# Mutating a nanobody against a bacterial SH3 protein

The target was the ligand-binding protein SH3 from an Acidobacteriota bacterium, or possibly one domain of it. Its site combined several tryptophans with loops rich in charged residues.

Target sequence: MQTPHRKVRIKLEHRIEYPDPIRVEAGERVNVGREDADSPGWKWCKAADGREGWVPVELLSGEGAEATVLQDYSARELEVRPGEEVIVEEARHDWLLVRNGEGKRGWIPAWNTEPL

Starting nanobody: QVQLVESGGGSVQAGGSLRLSCAASGYELEYFIFGWFRQAPGKEREGVAALSAKSGTPYYADSVKGRFTVSLDNAKNTVYLQMNSLKPEDTALYYCAARVYTRGFSLSESLFSYWGQGTQVTVSA

Backbone model:
Amino acid sequence: MQTPHRKVRIKLEHRIEYPDPIRVEAGERVNVGREDADSPGWKWCKAADGREGWVPVELLSGEGAEATVLQDYSARELEVRPGEEVIVEEARHDWLLVRNGEGKRGWIPAWNTEPL
Amino acid sequence: QVQLVESGGGSVQAGGSLRLSCAASGYELEYFIFGWFRQAPGKEREGVAALSAKSGTPYYADSVKGRFTVSLDNAKNTVYLQMNSLKPEDTALYYCAARVYTRGFSLSESLFSYWGQGTQVTVSA
């Protein structure tokens, strides 16, 4: 079992493009759209409530323009500044789900970070 | 810290061409998006073009698509804006800007953290 409390230091800032992105529960249907060529493994999805955001492909059941989401997921990102230290909770396709010292959680690019 | 210095502005007749340069210096530049913005007198600053340093993927505002080309020389850390078929309405102060790469970025100026001081482009009829 890997420890869930790996810390990393932020070397590059991350600014949030989509402050209210997709959030879904397991079993929800979503429309599946584009990929970003620089960020393989993520697809732009739209939920029934109109929220949109990047979803890891392994959480999408099937191939095509619609999919069932396989687990609860939030696309929320976290704003971070160089010098901050954050706890890594999850890693997917070069992005890290992290928690900061205020207890806030969100995704940041792995390349914005460096080992302690 | 990223520092950006624009050059290449000037005066040209409508239908002419200019090439702007933006010399970038700093750390981890390969993870940045470089954008060109412009501000005409009495108008809000608007995004014109951008380039991801990571992929080389360019982005353009509709008003300049087909006339302007953004490019990057990685060896010189210099971003270029080739402006062809210039019109009087292209007259503006042109800024180079940078932000750390993210997927699905927009040309919103509020999300670009580093800015040059600008270079003037004047297109006469």
């Amino acid at each position: 079992m890997q420890t869930p409390h790996r810390k990393v230091r932020i070397k590059l800032e991350h600014r949030i493009e989509y402050p209210d992105p997709i959030r879904v529960e397991a079993g929800e249907r979503v429309n599946v759209g584009r990929e970003d060529a620089d960020s393989p493994g993520w697809k732009w999805c739209k939920a029934a409530d109109g929220r949109e955001g990047w979803v890891p492909v392994e959480l999408l059941s099937g191939e095509g323009a619609e999919a069932t989401v396989l687990q609860d997921y939030s696309a929320r990102e976290l704003e971070v500044r160089p010098g901050e230290e954050v706890i890594v909770e999850e890693a997917r396709h070069d992005w890290l789900l992290v928690r900061n010292g205020e207890g806030k959680r969100g995704w940041i690019p792995a390349w914005n970070t460096e080992p302690l | 810290q990223v520092q950006l210095v624009e050059s290449g502005g000037g005066s040209v007749q409508a239908g002419g061409s200019l090439r702007l340069s933006c010399a970038a210096s700093g750390y981890e530049l390969e993870y940045f998006i470089f954008g060109w913005f412009r501000q005409a007198p009495g108008k809000e600053r608007e995004g014109v073009a951008a380039l991801s340093a990571k992929s080389g993927t360019p982005y353009y505002a509709d008003s300049v698509k087909g006339r302007f080309t953004v490019s990057l020389d990685n060896a010189k850390n210099t971003v270029y804006l080739q402006m062809n078929s210039l019109k009087p309405e292209d007259t503006a102060l042109y800024y180079c800007a940078a932000r750390v790469y993210t997927r699905g970025f927009s040309l919103s100026e509020s999300l670009f953290s580093y800015w040059g001081q600008g270079t003037q482009v004047t297109v006469s009829a």

Residues are numbered sequentially along each chain, without an antibody numbering scheme. All structures and binding changes were computed predictions, not measurements. Each variant was made from the best design so far, called the template.

## F32I and F105N

With F32I and F105N in place, predicted binding was weaker than for the template. In CDR1, Phe32 had rested against target Leu12, a contact the smaller isoleucine lost. Position 105 in CDR3 only grazed the target either way, but neighboring Gly104 lost its backbone hydrogen bond to target Tyr18.

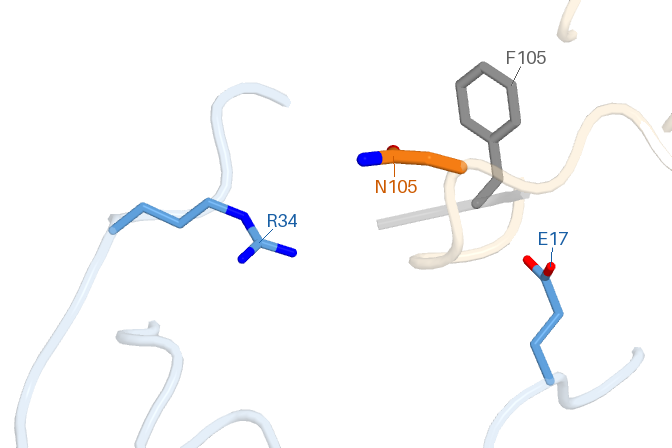
F105N near target Glu17 and Arg34, with the old side chain gray, the new one orange and target residues blue. In every panel, a dashed line is a polar contact in that particular model; the discussion ignores those that don't recur across predictions.

## F32D, R99H and T102K

Taken together, F32D, R99H and T102K appeared to disfavor predicted binding strongly. The nanobody could not be placed reliably. Possible causes included putting a charge beside hydrophobic target Leu12 and removing Arg99's salt bridge to target Glu17.

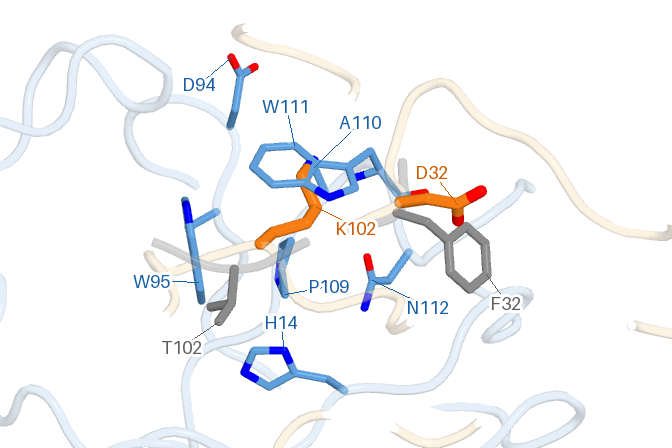
T102K and F32D overlaid on the template's pose, with target His14, Trp95 and Trp111.

## S55F and T57I

Relative to the template, S55F and T57I left the modelled association about the same, and neither was kept. In CDR2, Phe55 traded serine's hydrogen bond to target Asp38 for packing against target Asp38 and Trp111. Ile57 reached target Ala37 and Asp38, but losses in CDR3 may have offset these gains.

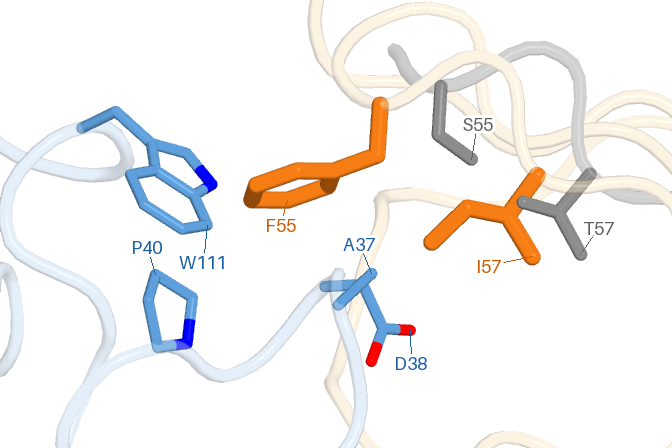
S55F and T57I near target Ala37, Asp38 and Trp111.

## S52T, G104E and L111R

S52T, G104E and L111R were expected to raise affinity, and this variant became the template. Thr52 hydrogen-bonded to target Asp38, which serine had only brushed. Glu104 replaced glycine's backbone bond to target Tyr18 with three target contacts: a salt bridge to Arg34, packing against Trp44 and a hydrogen bond to Trp54.

Where Leu111 had leaned on target Arg15, Arg111 paired with target Glu17, despite that nearby positive charge. Better charge matching plausibly helped, though no mutation was tested alone.

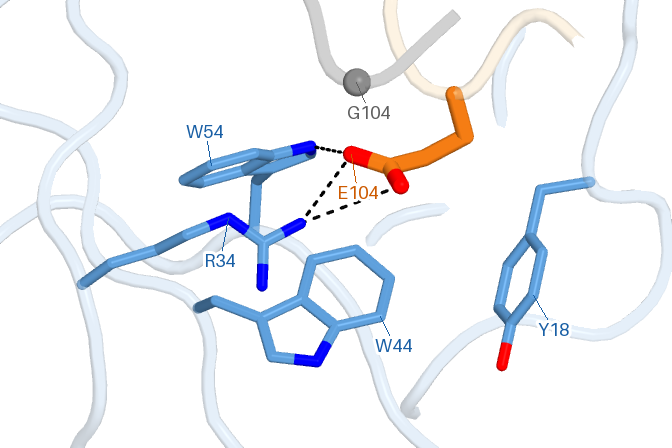
G104E among target Tyr18, Arg34, Trp44 and Trp54.

## K54R and S55M

The binder was changed by K54R and S55M. Predicted binding improved, and both were carried forward. Arg54 kept lysine's contacts with target Trp111 and the backbone of target Asp38, but stopped packing against the latter. Met55 lay against Asp38 without serine's hydrogen bonds, while binder Thr57 gained one to it. CDR2 may thus have fitted this aspartate better.

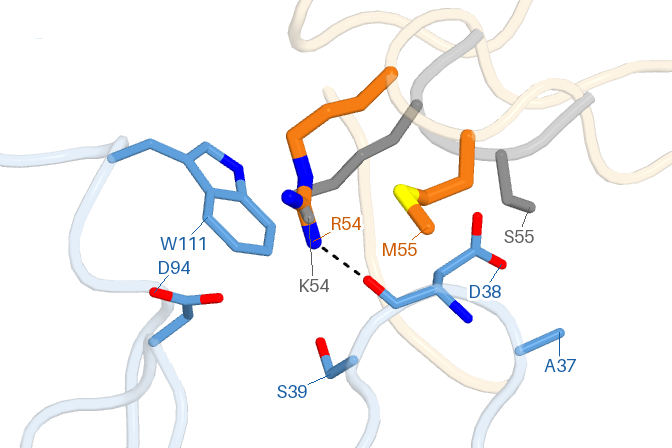
K54R and S55M near target Asp38, Asp94 and Trp111.

## E104Y, S106L and R111S

The E104Y, S106L and R111S variant showed essentially unchanged predicted binding, so the template stayed. Tyr104 gave up the salt bridge to target Arg34 but lay against target Tyr18, Trp44, Trp54 and Glu77. Ser111 exchanged the bridge to target Glu17 for a backbone bond to target Arg15, and Leu106 made no lasting contact. Aromatic packing may have compensated for the lost charge pairs.

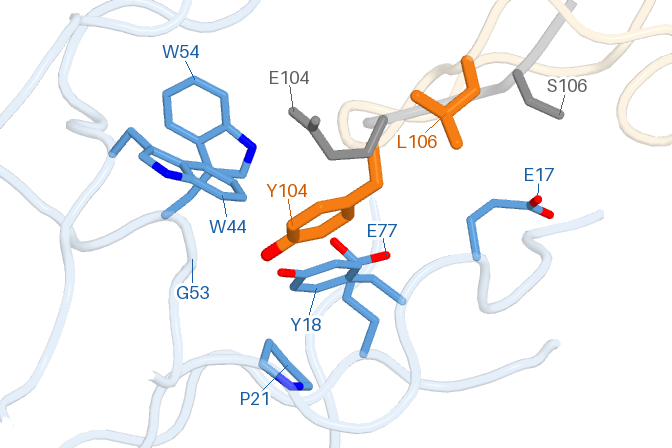
E104Y and S106L with target Glu17, Tyr18, Trp44 and Trp54.

## Y101I and F105Y

With Y101I and F105Y in place, computed binding was far weaker, and no dependable complex emerged. Tyr101 had packed against target Asp38 and Trp111, whereas Phe105 was peripheral. Losing the broad ring at 101 was therefore the likelier cause.

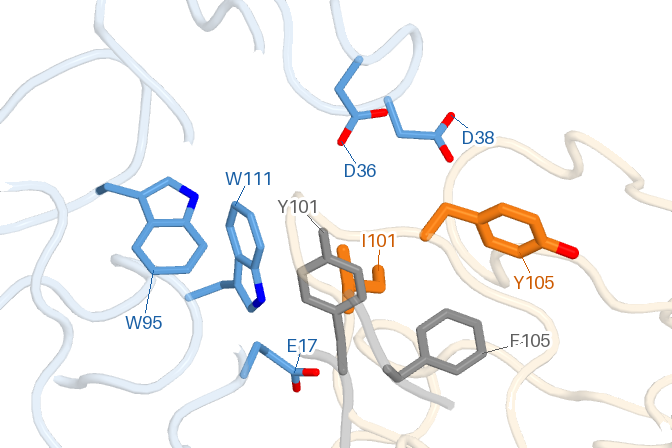
Y101I and F105Y with target Glu17, Asp38 and Trp111.

## M55D and R103E

As a pair, M55D and R103E appeared highly unfavorable for predicted binding, leaving the binder's position uncertain. Arg103 had bridged to target Asp36 while lying against target Trp42, Trp54 and Trp95, whose electron-rich rings suit a cation. Glutamate there, like aspartate beside target Asp38, probably introduced repulsion.

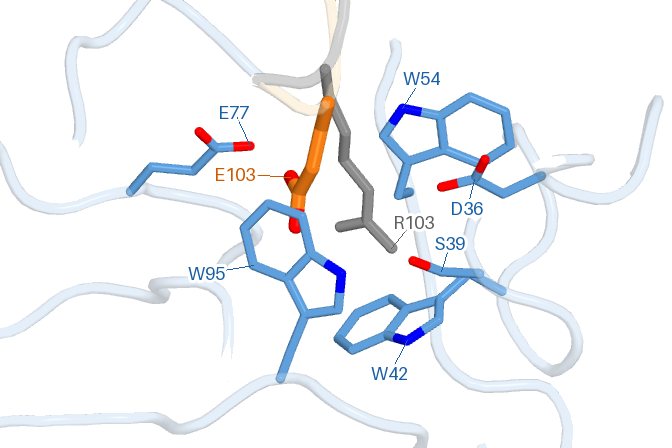
R103E overlaid on the template's pose, among target Asp36, Trp42, Trp54 and Trp95.

## M55L and S110D

Relative to the template, M55L and S110D greatly weakened the modelled association. Leu55 still met target Asp38, and position 110 still skimmed target Arg15. Binder Thr102 and Glu104 lost hydrogen bonds, but the contacts did not clearly explain so large a drop.

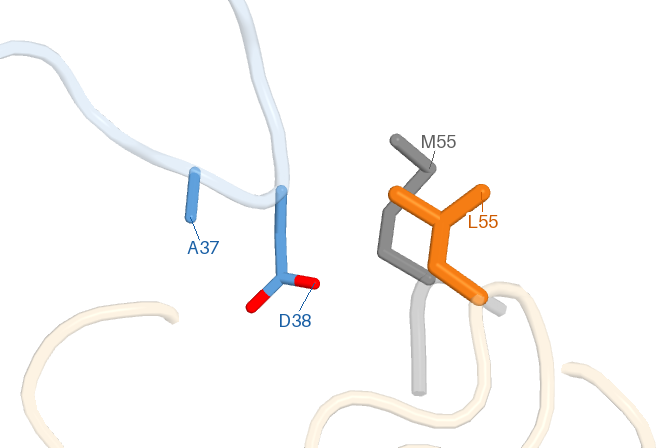
M55L beside target Ala37 and Asp38.

## Y27F, Y59F and R111N

Y27F, Y59F and R111N were expected to lower affinity sharply. Both aromatic positions lost faint contacts, and Asn111 lacked arginine's bridge to target Glu17. An earlier variant had tolerated losing that bridge, so changes in CDR1 may also have mattered: Glu28 let go of target Lys11 and Leu12.

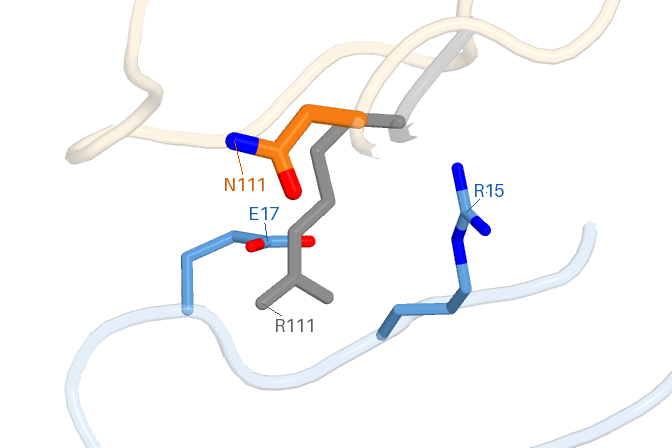
R111N beside target Arg15 and Glu17.

## R103K and R111E

The binder received R103K and R111E, and a large predicted impairment followed. Lys103 retained arginine's partners, although it lacked the flat guanidinium group that stacks well on tryptophan. Glu111 turned an attraction to target Glu17 into a meeting of like charges. Either could have been responsible.

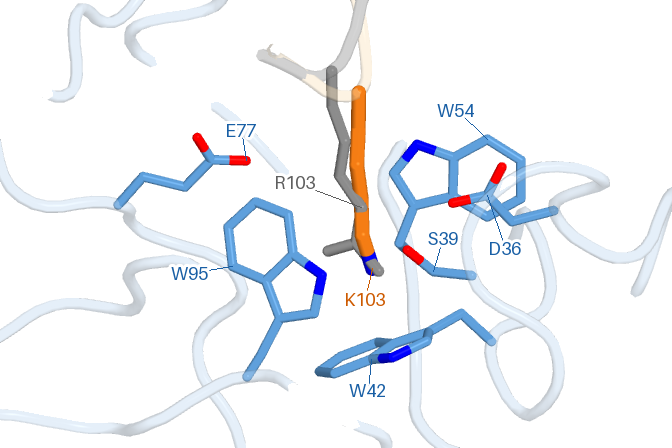
R103K among target Asp36, Trp42, Trp54 and Trp95.

## T102S and S113D

The T102S and S113D variant showed better predicted binding and became the template. Ser102 kept threonine's hydrogen bond to the backbone of target Arg15 but shed its packing against target Glu17. Ser113 had hardly reached the target, whereas Asp113 formed a salt bridge with Arg15, perhaps outweighing its closeness to negatively charged target Glu13.

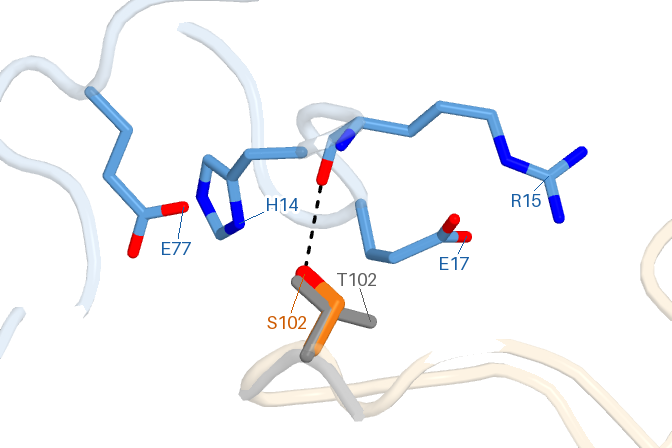
T102S near target His14, Arg15, Glu17 and Glu77.

## V100T and Y101E

With V100T and Y101E in place, predicted binding was much weaker, with no trustworthy arrangement of the chains. Val100 had packed against target Leu12 and Glu13, and Tyr101 against target Asp38 and Trp111. More polar replacements probably spoiled this packing and set an acid beside Asp38.

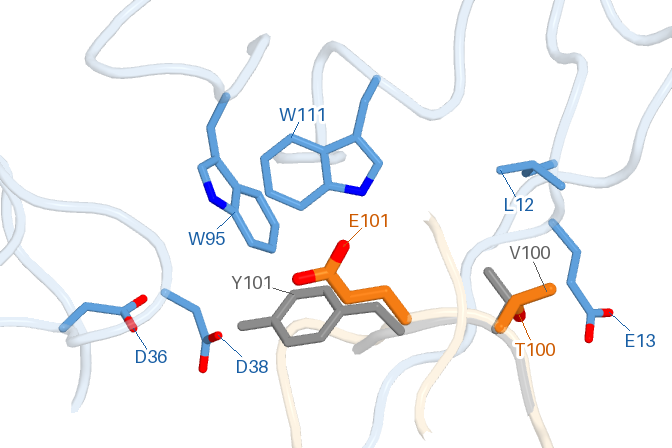
Y101E and V100T overlaid on the template's pose, with target Leu12, Asp38 and Trp111.

## V100R and R111W

Taken together, V100R and R111W appeared to disfavor computed binding heavily, and the new contacts could not be established. A long, charged arginine may not have fitted valine's place against target Leu12, while tryptophan could not supply a salt bridge to target Glu17.

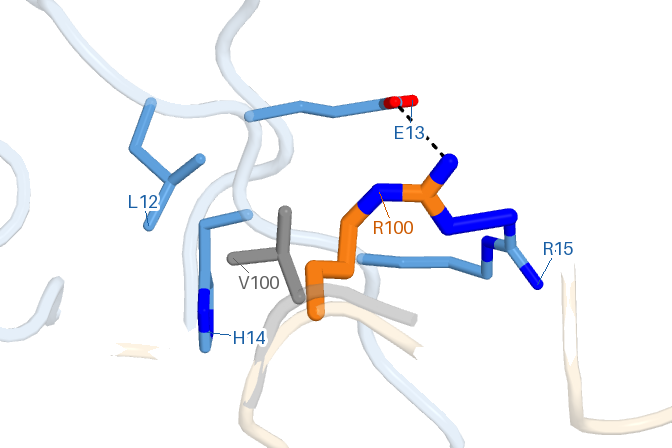
V100R near target Leu12, Glu13, His14 and Arg15.

## Y31S and R103Q

Relative to the template, Y31S and R103Q severely weakened the predicted association. Ser31 scarcely reached target Leu12 and Trp111, which tyrosine had covered. Neutral Gln103 reduced the salt bridge with target Asp36 to a hydrogen bond and lost target Trp42. Both losses plausibly contributed.

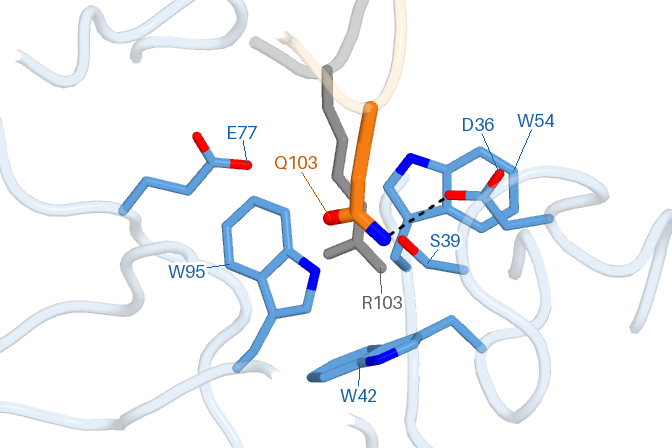
R103Q among target Asp36, Trp42, Trp54 and Trp95.

## M55Q and S102K

M55Q and S102K were expected to lower affinity greatly, and the binding geometry was unresolved. Met55 had rested on target Asp38, and Ser102 had bonded to the backbone of target Arg15. Both variants carrying Lys102 fared badly, suggesting limited room there, though neither isolated it.

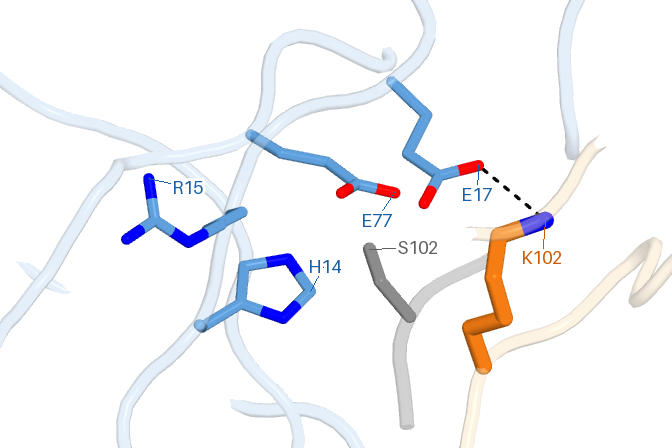
S102K near target His14, Arg15, Glu17 and Glu77.

## R103S and D113T

The binder was changed by R103S and D113T, and predicted binding suffered greatly. Ser103 hydrogen-bonded to target Glu77 but kept only Trp95 among arginine's target partners. Thr113 lost the bridge to target Arg15. Removing both charge pairs and much of the tryptophan packing probably accounted for the decline.

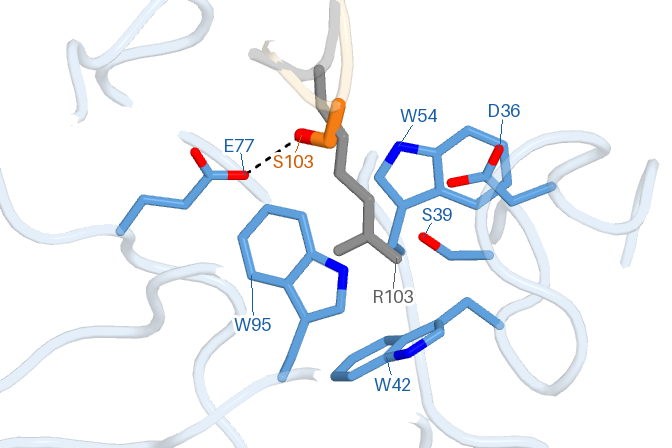
R103S among target Asp36, Glu77 and Trp95.

## The resulting design

The best design carried S52T, K54R, S55M, T102S, G104E, L111R and S113D. Its interface was modelled with confidence, and its predicted binding was far better than the starting nanobody's.

Final sequence: QVQLVESGGGSVQAGGSLRLSCAASGYELEYFIFGWFRQAPGKEREGVAALTARMGTPYYADSVKGRFTVSLDNAKNTVYLQMNSLKPEDTALYYCAARVYSREFSLSESRFDYWGQGTQVTVSA

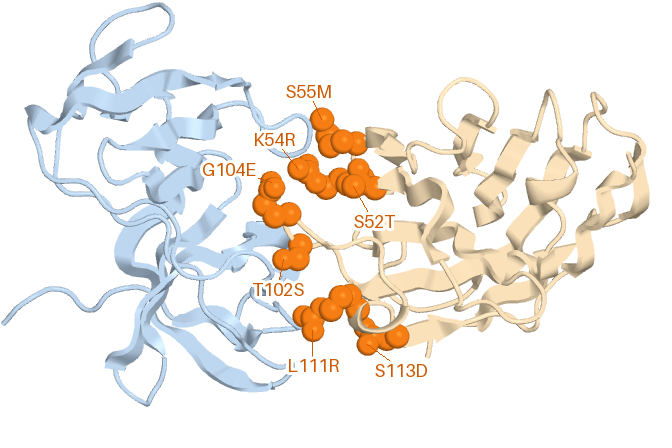
The final complex, with the target pale blue, the binder pale orange and side chains that differ from the start as orange spheres.

## What this target wanted from a binder

In CDR3, the predictions favored arginine at 103, between target Asp36 and the tryptophans. Every variant replacing it fared far worse, even with lysine, although each carried a second mutation. They also favored compact, hydrophobic Val100, aromatic Tyr101 and a small hydroxyl side chain at 102, while Tyr31 in CDR1 covered target Leu12 and Trp111.

Around this core, the favored design matched charges: Glu28 to target Lys11, Arg99 and Arg111 to target Glu17, Glu104 to target Arg34, and Asp113 to target Arg15. Tyr104 and Ser111 were tolerated in combination. In CDR2, Thr52, Arg54, Met55 and Thr57 surrounded target Asp38 with hydrogen bonds and packing.

The predictions disfavored variants with acids at binder positions 55, 101, 103 or 111, long cations at 100 or 102, or lost aromatic rings at 31, 32 or 101.